Q: What is the target?

A: It is uS8, a protein of the small ribosomal subunit, from the Microgenomates group.

Q: The binder is a nanobody, and these are the sequences.

Target: MNSIADMTTIIRNGYLARKRSVDLPYSKSKNDIAKKLLEIGFLEALESKDKKTLKILLRYNNNEPAIKGIELISKPSLRVYASSKAIPKVLSGLGEVVISTNKGILTGAEARKMKSGGELILKVW

Starting nanobody: EVQLVESGGGLVQPGGSLRLSCAASGRTFSKYTVAWFRQAPGQEREFVAGISSKSGKPLYADSVRGRFTNSRDNSKNTLYLQMNSLRAEDTAVYYCAAGVARREDYSYNEGVYIYWGQGTLVTVSS

Folding the sequences together gives this model.
Amino acid sequence: MNSIADMTTIIRNGYLARKRSVDLPYSKSKNDIAKKLLEIGFLEALESKDKKTLKILLRYNNNEPAIKGIELISKPSLRVYASSKAIPKVLSGLGEVVISTNKGILTGAEARKMKSGGELILKVW
Amino acid sequence: EVQLVESGGGLVQPGGSLRLSCAASGRTFSKYTVAWFRQAPGQEREFVAGISSKSGKPLYADSVRGRFTNSRDNSKNTLYLQMNSLRAEDTAVYYCAAGVARREDYSYNEGVYIYWGQGTLVTVSS
């Protein structure tokens, strides 16, 4: 079972249930992706004491989820890569792609600016 | 990425003063809410002082209000904490942190801080 896929499902279901927070098993990759989502305004906060549980505080704007949708792009069975010029835009720039690069976890906008390609992890809007 | 390095800690007598500095490396330091936290032995880490990226308004924990002054120099990518009238209970490791507090009431919550320094020890002892 793909742990990043589990993360996207847990976040999506947490918003559908109007939860304040969700918990998932900690990993560095999940933490790094969550930090990027927090930084660009899709999450409220993160808590990862002891590095056993990653607690994600979900963000709501005017009682509406900050994340309208979150979808995995790369799967263990099919990894998806793009050069910096081929990185897709989400909702004409209103959403973002999260990309794993040799410079770390970046948004599509950051990767295009840095002219860095990588593995497309997920999209969020 | 933001890397944070604290300096200025040391041993001081009660009633004394210290100035802590936090040097940031990163071109986006001005975009972040920045704060000082501290952790005494056997205690949980606690908020000390913060500066919102949006308002620039300094925020203080009640225990340090009036004694500590928090300031930011974005041109030097440096955060400062001037600590006056130090007391034994101020003994702690002080951490610099940078994060994204979309609401100012969340600036006190360590869960919004993404980047952390290694800490600098302040000991207040006679």
């Amino acid at each position: 079972m793909n742990s990043i896929a589990d993360m996207t499902t847990i976040i999506r279901n947490g918003y559908l249930a109007r939860k304040r927070s969700v918990d998932l098993p900690y990993s560095k990759s999940k933490n790094d992706i969550a930090k990027k989502l927090l930084e660009i305004g899709f999450l409220e906060a993160l808590e990862s004491k002891d590095k056993k549980t990653l607690k994600i505080l979900l963000r709501y704007n005017n009682n509406e989820p900050a994340i309208k949708g979150i979808e995995l792009i790369s799967k263990p069975s099919l990894r998806v890569y793009a050069s910096s010029k081929a990185i897709p835009k989400v909702l004409s720039g209103l959403g973002e792609v999260v990309i794993s690069t040799n410079k770390g976890i970046l948004t599509g906008a950051e990767a295009r600016k840095m002219k860095s390609g990588g593995e497309l992890i997920l999209k969020v809007w | 990425e933001v890397q944070l390095v604290e300096s200025g800690g040391g041993l001081v007598q009660p009633g004394g003063s210290l100035r802590l500095s936090c040097a940031a490396s990163g071109r986006t330091f001005s975009k972040y809410t920045v704060a000082w936290f501290r952790q005494a032995p056997g205690q949980e880490r606690e908020f000390v002082a913060g500066i919102s990226s949006k308002s620039g308004k300094p925020l203080y924990a009640d225990s340090v209000r009036g004694r500590f002054t928090n300031s930011r120099d974005n041109s030097k990518n440096t955060l400062y904490l001037q600590m006056n009238s130090l007391r034994a209970e101020d003994t702690a490791v002080y951490y610099c942190a940078a994060g994204v507090a979309r609401r100012e009431d969340y600036s006190y919550n360590e869960g919004v801080y993404i980047y952390w320094g290694q800490g600098t020890l302040v000991t207040v002892s006679s």

Where is the site?

A: It spans a target helix carrying Lys35, Leu38 and Glu39, a loop through Gly41, and strands carrying Glu44 to Glu47 and Leu57, with Arg20 and Arg59 in nearby loops. Numbering is sequential along each chain, not by an antibody scheme. Every structure and binding effect here is computed rather than measured.

Q: What's the effect of I114P on binding to the target?

A: Negative, and strongly so in the prediction. Ile114, in the nanobody's CDR3 loop, rests against target Lys35, Leu38 and Glu39. With proline, no reliable bound arrangement emerges. Proline probably covers less of the helix and may also distort the loop's backbone.

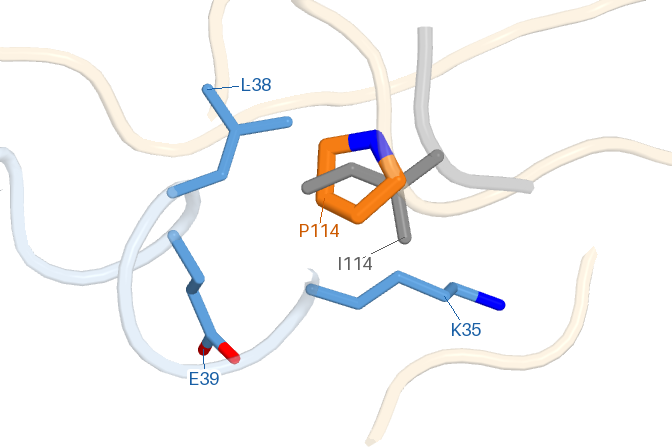
I114P beside target Lys35, Leu38 and Glu39, with the old side chain gray, the new one orange and target residues blue. Dashes in these pictures mark polar contacts in a single prediction; the description keeps to bonds found in a majority of the models.

Q: Predict the outcome of G111A on complex formation.

A: Complex formation is predicted to be heavily disfavoured. Gly111 in CDR3 forms a backbone-to-backbone hydrogen bond with target Leu46, whereas the alanine variant cannot be placed with confidence. Such a close approach of main chains may leave no room for even a methyl group.

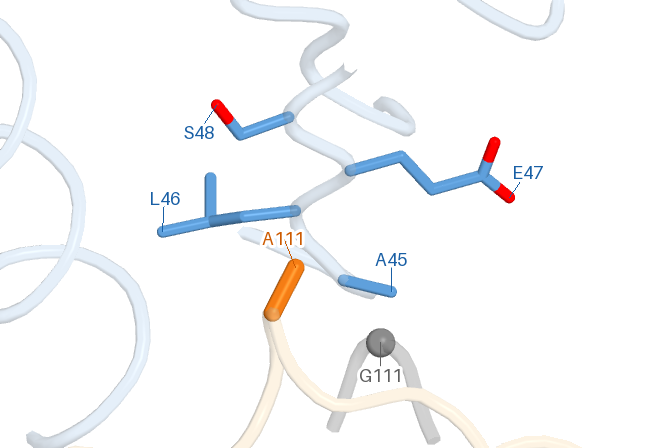
G111A with target Ala45, Leu46, Glu47 and Ser48.

Q: Any binding benefit from Y115D?

A: None. It's a serious predicted liability. Tyr115 in CDR3 hydrogen-bonds to target Glu39, and with aspartate the complex has no convincing geometry. A likely reason is that a hydrogen-bond donor gives way to a short, negative side chain facing another negative charge.

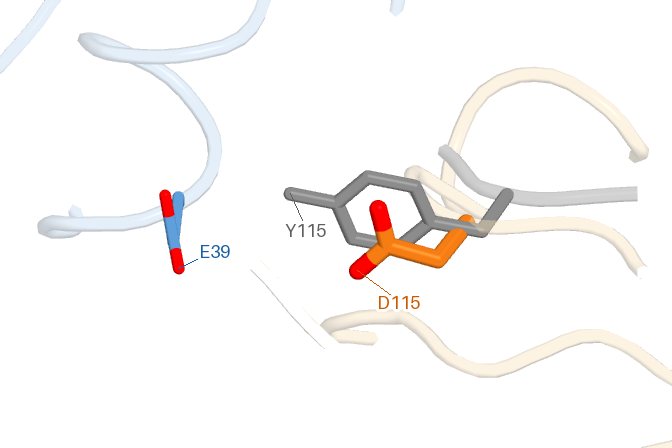
Y115D with target Glu39.

Q: Would the G111P variant be preferred over the current lead for engaging the target?

A: No, the lead, still the starting nanobody, is predicted to bind far better. The variant finds no dependable fit. Proline lacks an amide hydrogen and restricts the backbone, either of which could disrupt the bond to target Leu46. Since alanine also fails, simply losing glycine's small size or flexibility may be enough.

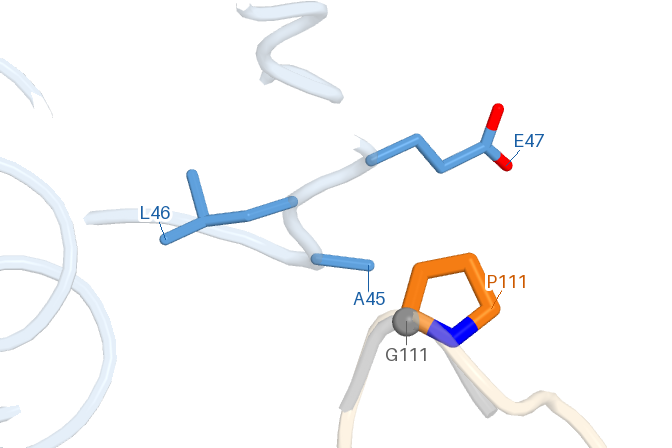
G111P laid onto the earlier design's pose, with target Ala45, Leu46 and Glu47.

Q: What does N109Y do to binding?

A: Positive: predicted binding improves. Asn109 in CDR3 only grazes target Ala45, Glu47 and Leu57. Tyrosine lies against Ala45 and Glu47 and hydrogen-bonds to Glu47. Its larger ring seems to fill space over the strand while still offering a polar group to the acid. This mutation is carried forward in the new lead.

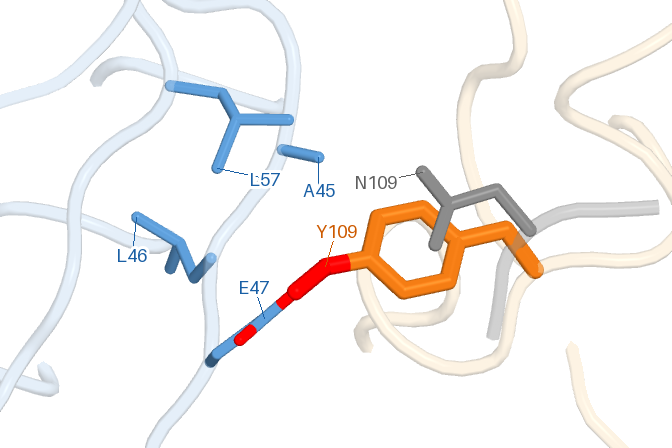
N109Y with target Ala45, Leu46, Glu47 and Leu57.

Q: How should R102Y affect complex formation?

A: Complex formation is predicted to be favoured. Arg102 in CDR3 lies against target Arg59, putting positive charges close together. Tyrosine keeps contact with Arg59, also meets target Leu38 and Gly41, and hydrogen-bonds to the backbone of Leu38, Glu39 and Gly41. Nanobody Arg103 gains contact with target Glu44 too. Relief of repulsion and a polar anchor at the helix's end may both contribute. The current lead becomes N109Y+R102Y.

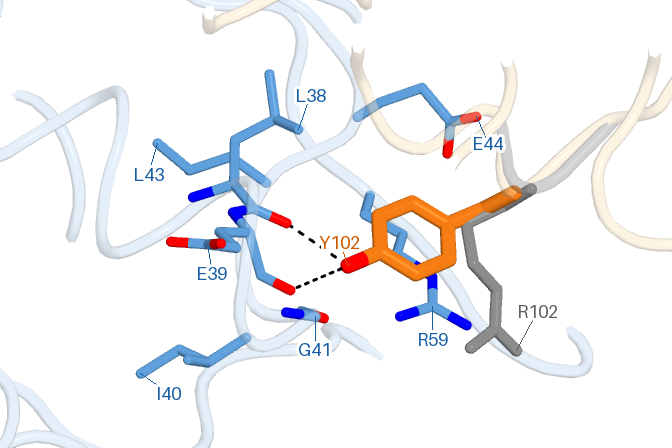
R102Y with target Leu38 to Gly41, Leu43, Glu44 and Arg59.

Q: Does Y115H bring any binding benefit?

A: No benefit and no harm are predicted. In the lead, Tyr115 touches and hydrogen-bonds to target Glu39, while histidine hardly reaches it. That bond therefore looks dispensable, which suggests that aspartate's problem is its charge or missing ring more than the lost bond. Tyr115 stays.

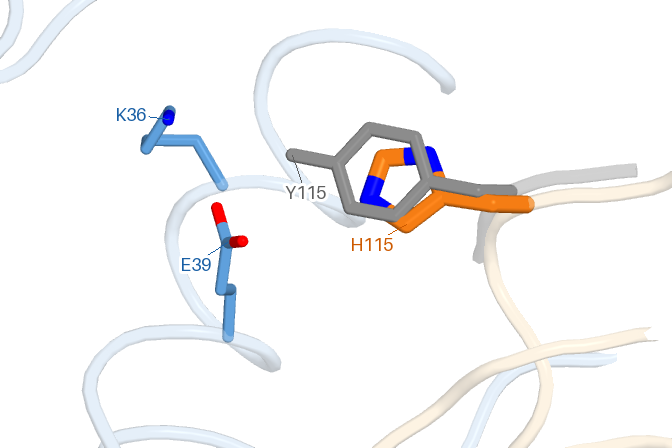
Y115H with target Lys36 and Glu39.

Q: Would V100I be preferred over the current lead?

A: No; neither is predicted to bind better. Val100 in CDR3 skims target Leu38 and Glu39. The longer isoleucine settles against Glu39, but nanobody Tyr109 loses a contact it has in the lead with target Leu57. The gain and loss may cancel, and valine is kept.

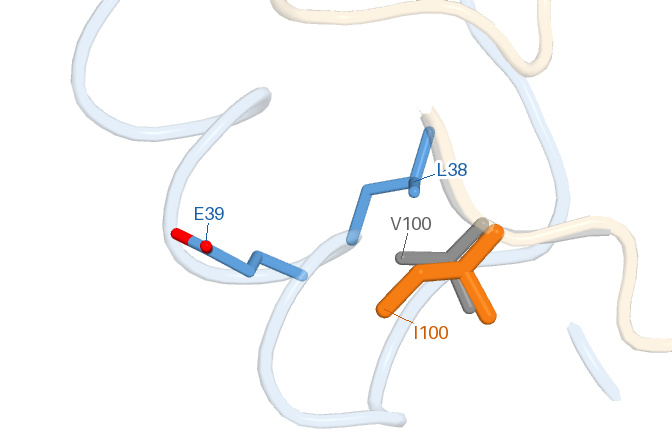
V100I with target Leu38 and Glu39.

Q: What's the effect of Y106F on binding?

A: Neutral, as modelled. Tyr106 in CDR3 hydrogen-bonds to target Arg20 and leans on target Glu44. Phenylalanine, lacking the hydroxyl, gives up that bond, keeps Glu44 and reaches target Leu57. Meanwhile nanobody Tyr109 loses its contacts with target Glu47 and Leu57, hydrogen bond included. The contacts don't explain why these losses cost so little. The lead is unchanged.

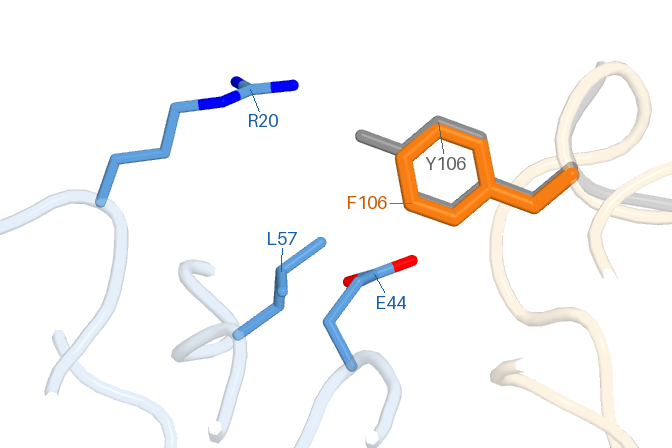
Y106F with target Arg20, Glu44 and Leu57.

Q: Predict what Y102V does to complex formation.

A: It is expected to be strongly disfavoured. Valine loses tyrosine's hold on target Leu38, Glu39 and Gly41 and only brushes Arg59. The losses spread: nanobody Tyr32 loses its hydrogen bond to target Glu39, Tyr115 its packing there, and Ile114 its contact with target Lys35.

Some contacts appear, namely a hydrogen bond from the backbone of nanobody Ala101 to target Arg59, a salt bridge from Arg103 to target Glu44, and Val112 against target Ala45. They don't compensate, probably because the short valine leaves the helix's end unanchored.

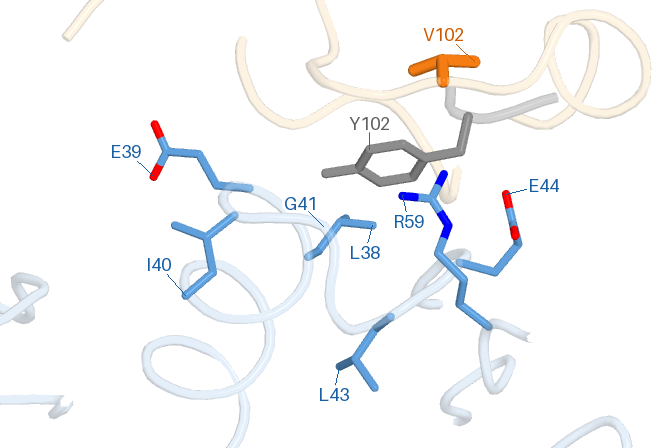
Y102V with target Leu38 to Gly41, Glu44 and Arg59.

Q: Any binding benefit from R27W?

A: Neither benefit nor harm is expected. Position 27 is in CDR1, and neither arginine nor tryptophan makes lasting contact with the target. A large aromatic ring presumably adds little without a surface to lie on, so Arg27 remains.

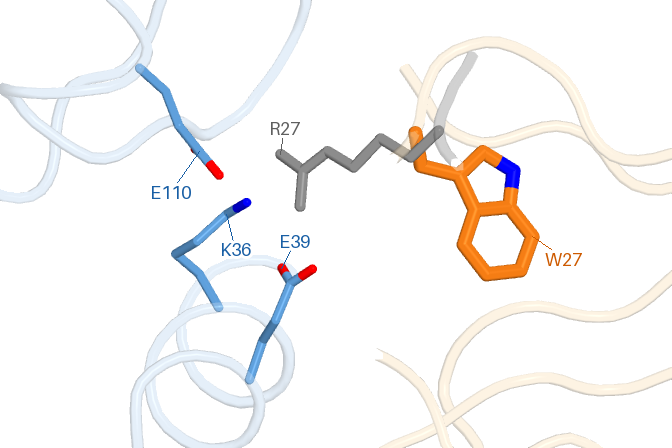
R27W with target Lys36, Glu39 and Glu110.

Q: Would the Y32V variant engage the target better than the current lead?

A: No, the lead is predicted to bind much better. Tyr32 in CDR1 sits against target Glu39 and hydrogen-bonds to it, while valine keeps no persistent target contact. Valine has no hydroxyl and appears too short to reach. This round can't separate the value of the ring from that of the hydrogen bond.

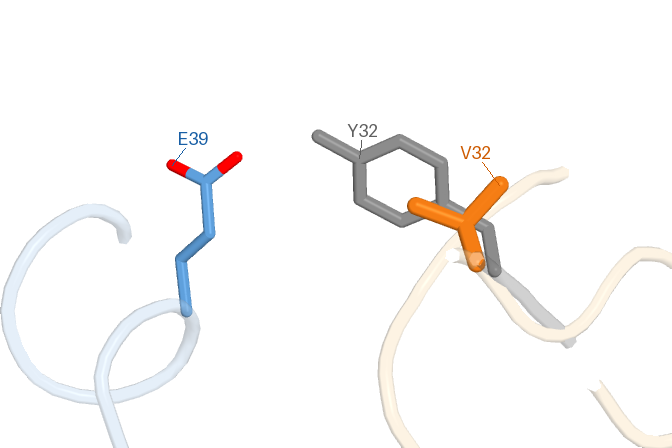
Y32V with target Glu39.

Q: How does Y102L affect binding?

A: Negatively, by a large predicted margin. Leucine still touches target Gly41 and Arg59 but loses Leu38 and the hydrogen bonds to the target backbone. Nanobody Arg103 also leaves target Glu44, although Val100 gains contact with target Glu39. Leucine and valine are both uncharged and both fare badly, so avoiding repulsion with Arg59 seems insufficient. Tyrosine's reach and hydroxyl probably matter.

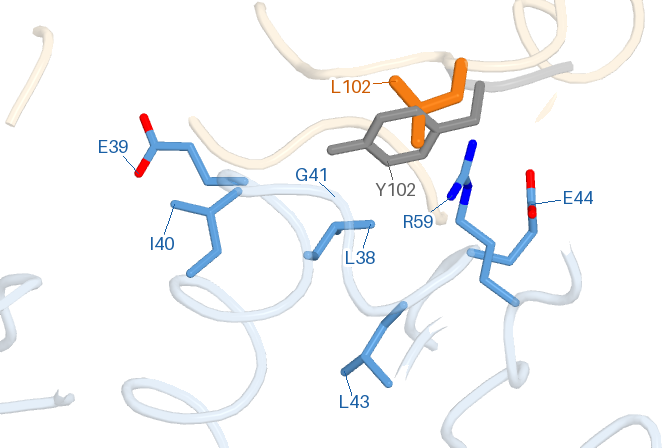
Y102L with target Leu38 to Gly41, Glu44 and Arg59.

Q: What is the outlook for complex formation with G111W?

A: It is predicted to be sharply disfavoured. Where glycine bonds to the backbone of target Leu46, tryptophan yields no trustworthy complex. If alanine is already too much here, an indole ring is unlikely to fit against the strand.

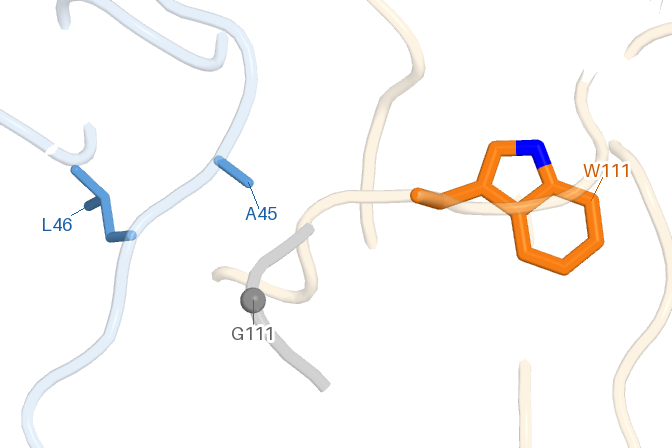
G111W laid onto the earlier design's pose, with target Ala45 and Leu46.

Q: Is there any binding benefit from G111L?

A: None. It's a major liability in the prediction. Glycine's link to target Leu46 again gives way to an uncertain placement. Alanine, proline, tryptophan and leucine differ widely yet share an outcome, suggesting that this position needs either no side chain or a backbone shape that glycine adopts most easily.

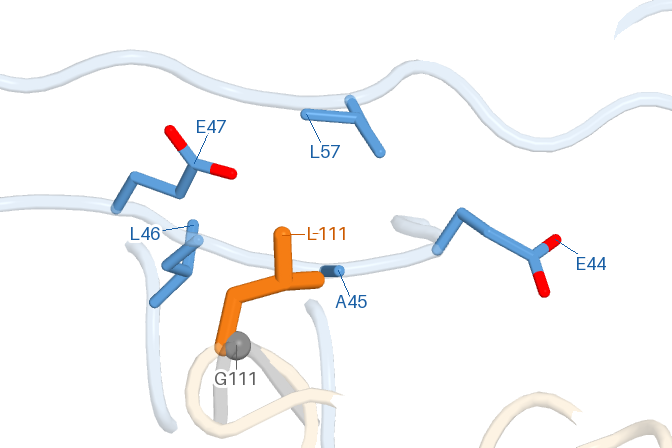
G111L laid onto the earlier design's pose, with target Glu44 to Glu47 and Leu57.

Q: Would R27Y be preferred over the current lead?

A: No; their predicted binding is about equal. Like arginine and tryptophan, tyrosine at this CDR1 position forms no stable contact with the target. The position appears to lie outside the working interface, and the mutation isn't kept.

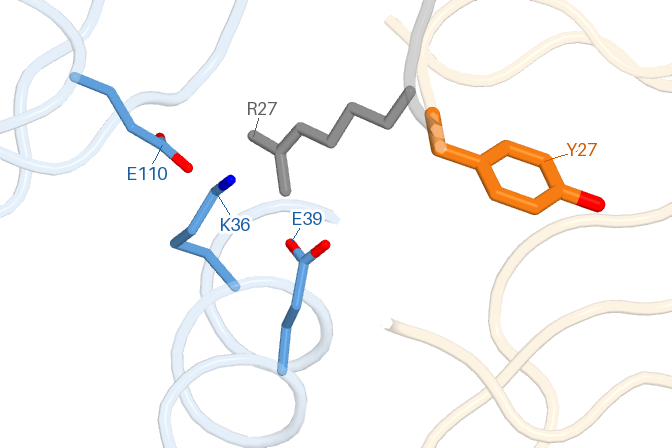
R27Y with target Lys36, Glu39 and Glu110.

Q: Which design comes out best overall?

A: N109Y+R102Y, which is predicted to bind far better than the starting nanobody, though confidence in its modelled interface is only moderate.

Final sequence: EVQLVESGGGLVQPGGSLRLSCAASGRTFSKYTVAWFRQAPGQEREFVAGISSKSGKPLYADSVRGRFTNSRDNSKNTLYLQMNSLRAEDTAVYYCAAGVAYREDYSYYEGVYIYWGQGTLVTVSS

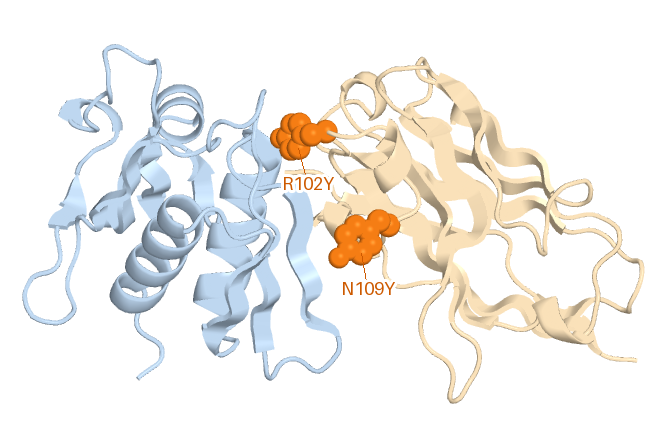
The whole final complex, with the target pale blue, the nanobody pale orange and the side chains changed by N109Y+R102Y as orange spheres.

Q: So what does this target want from a binder?

A: The predictions favour a binder that holds both the helix and the neighbouring strand, mainly through CDR3. At the helix, they favour Tyr102, whose ring lies by target Arg59 and which hydrogen-bonds to the target backbone, along with Tyr32 against target Glu39 and the hydrophobic Ile114 across Lys35, Leu38 and Glu39. At the strand, they favour Gly111 for backbone pairing with target Leu46, and Tyr109 for covering target Ala45, Glu47 and Leu57. The nanobody's own framework Glu44 also forms a modelled salt bridge with target Lys49, though no round tests it.

There is some latitude: histidine at 115, phenylalanine at 106, isoleucine at 100 and tryptophan or tyrosine at 27 are each tolerated without predicted gain. The predictions argue against replacing Gly111, and against proline at 114, aspartate at 115 near target Glu39, and arginine at 102 beside target Arg59. They also disfavour trading Tyr32 or Tyr102 for a smaller aliphatic side chain, since both positions appear to need a residue that can pack and hydrogen-bond at once.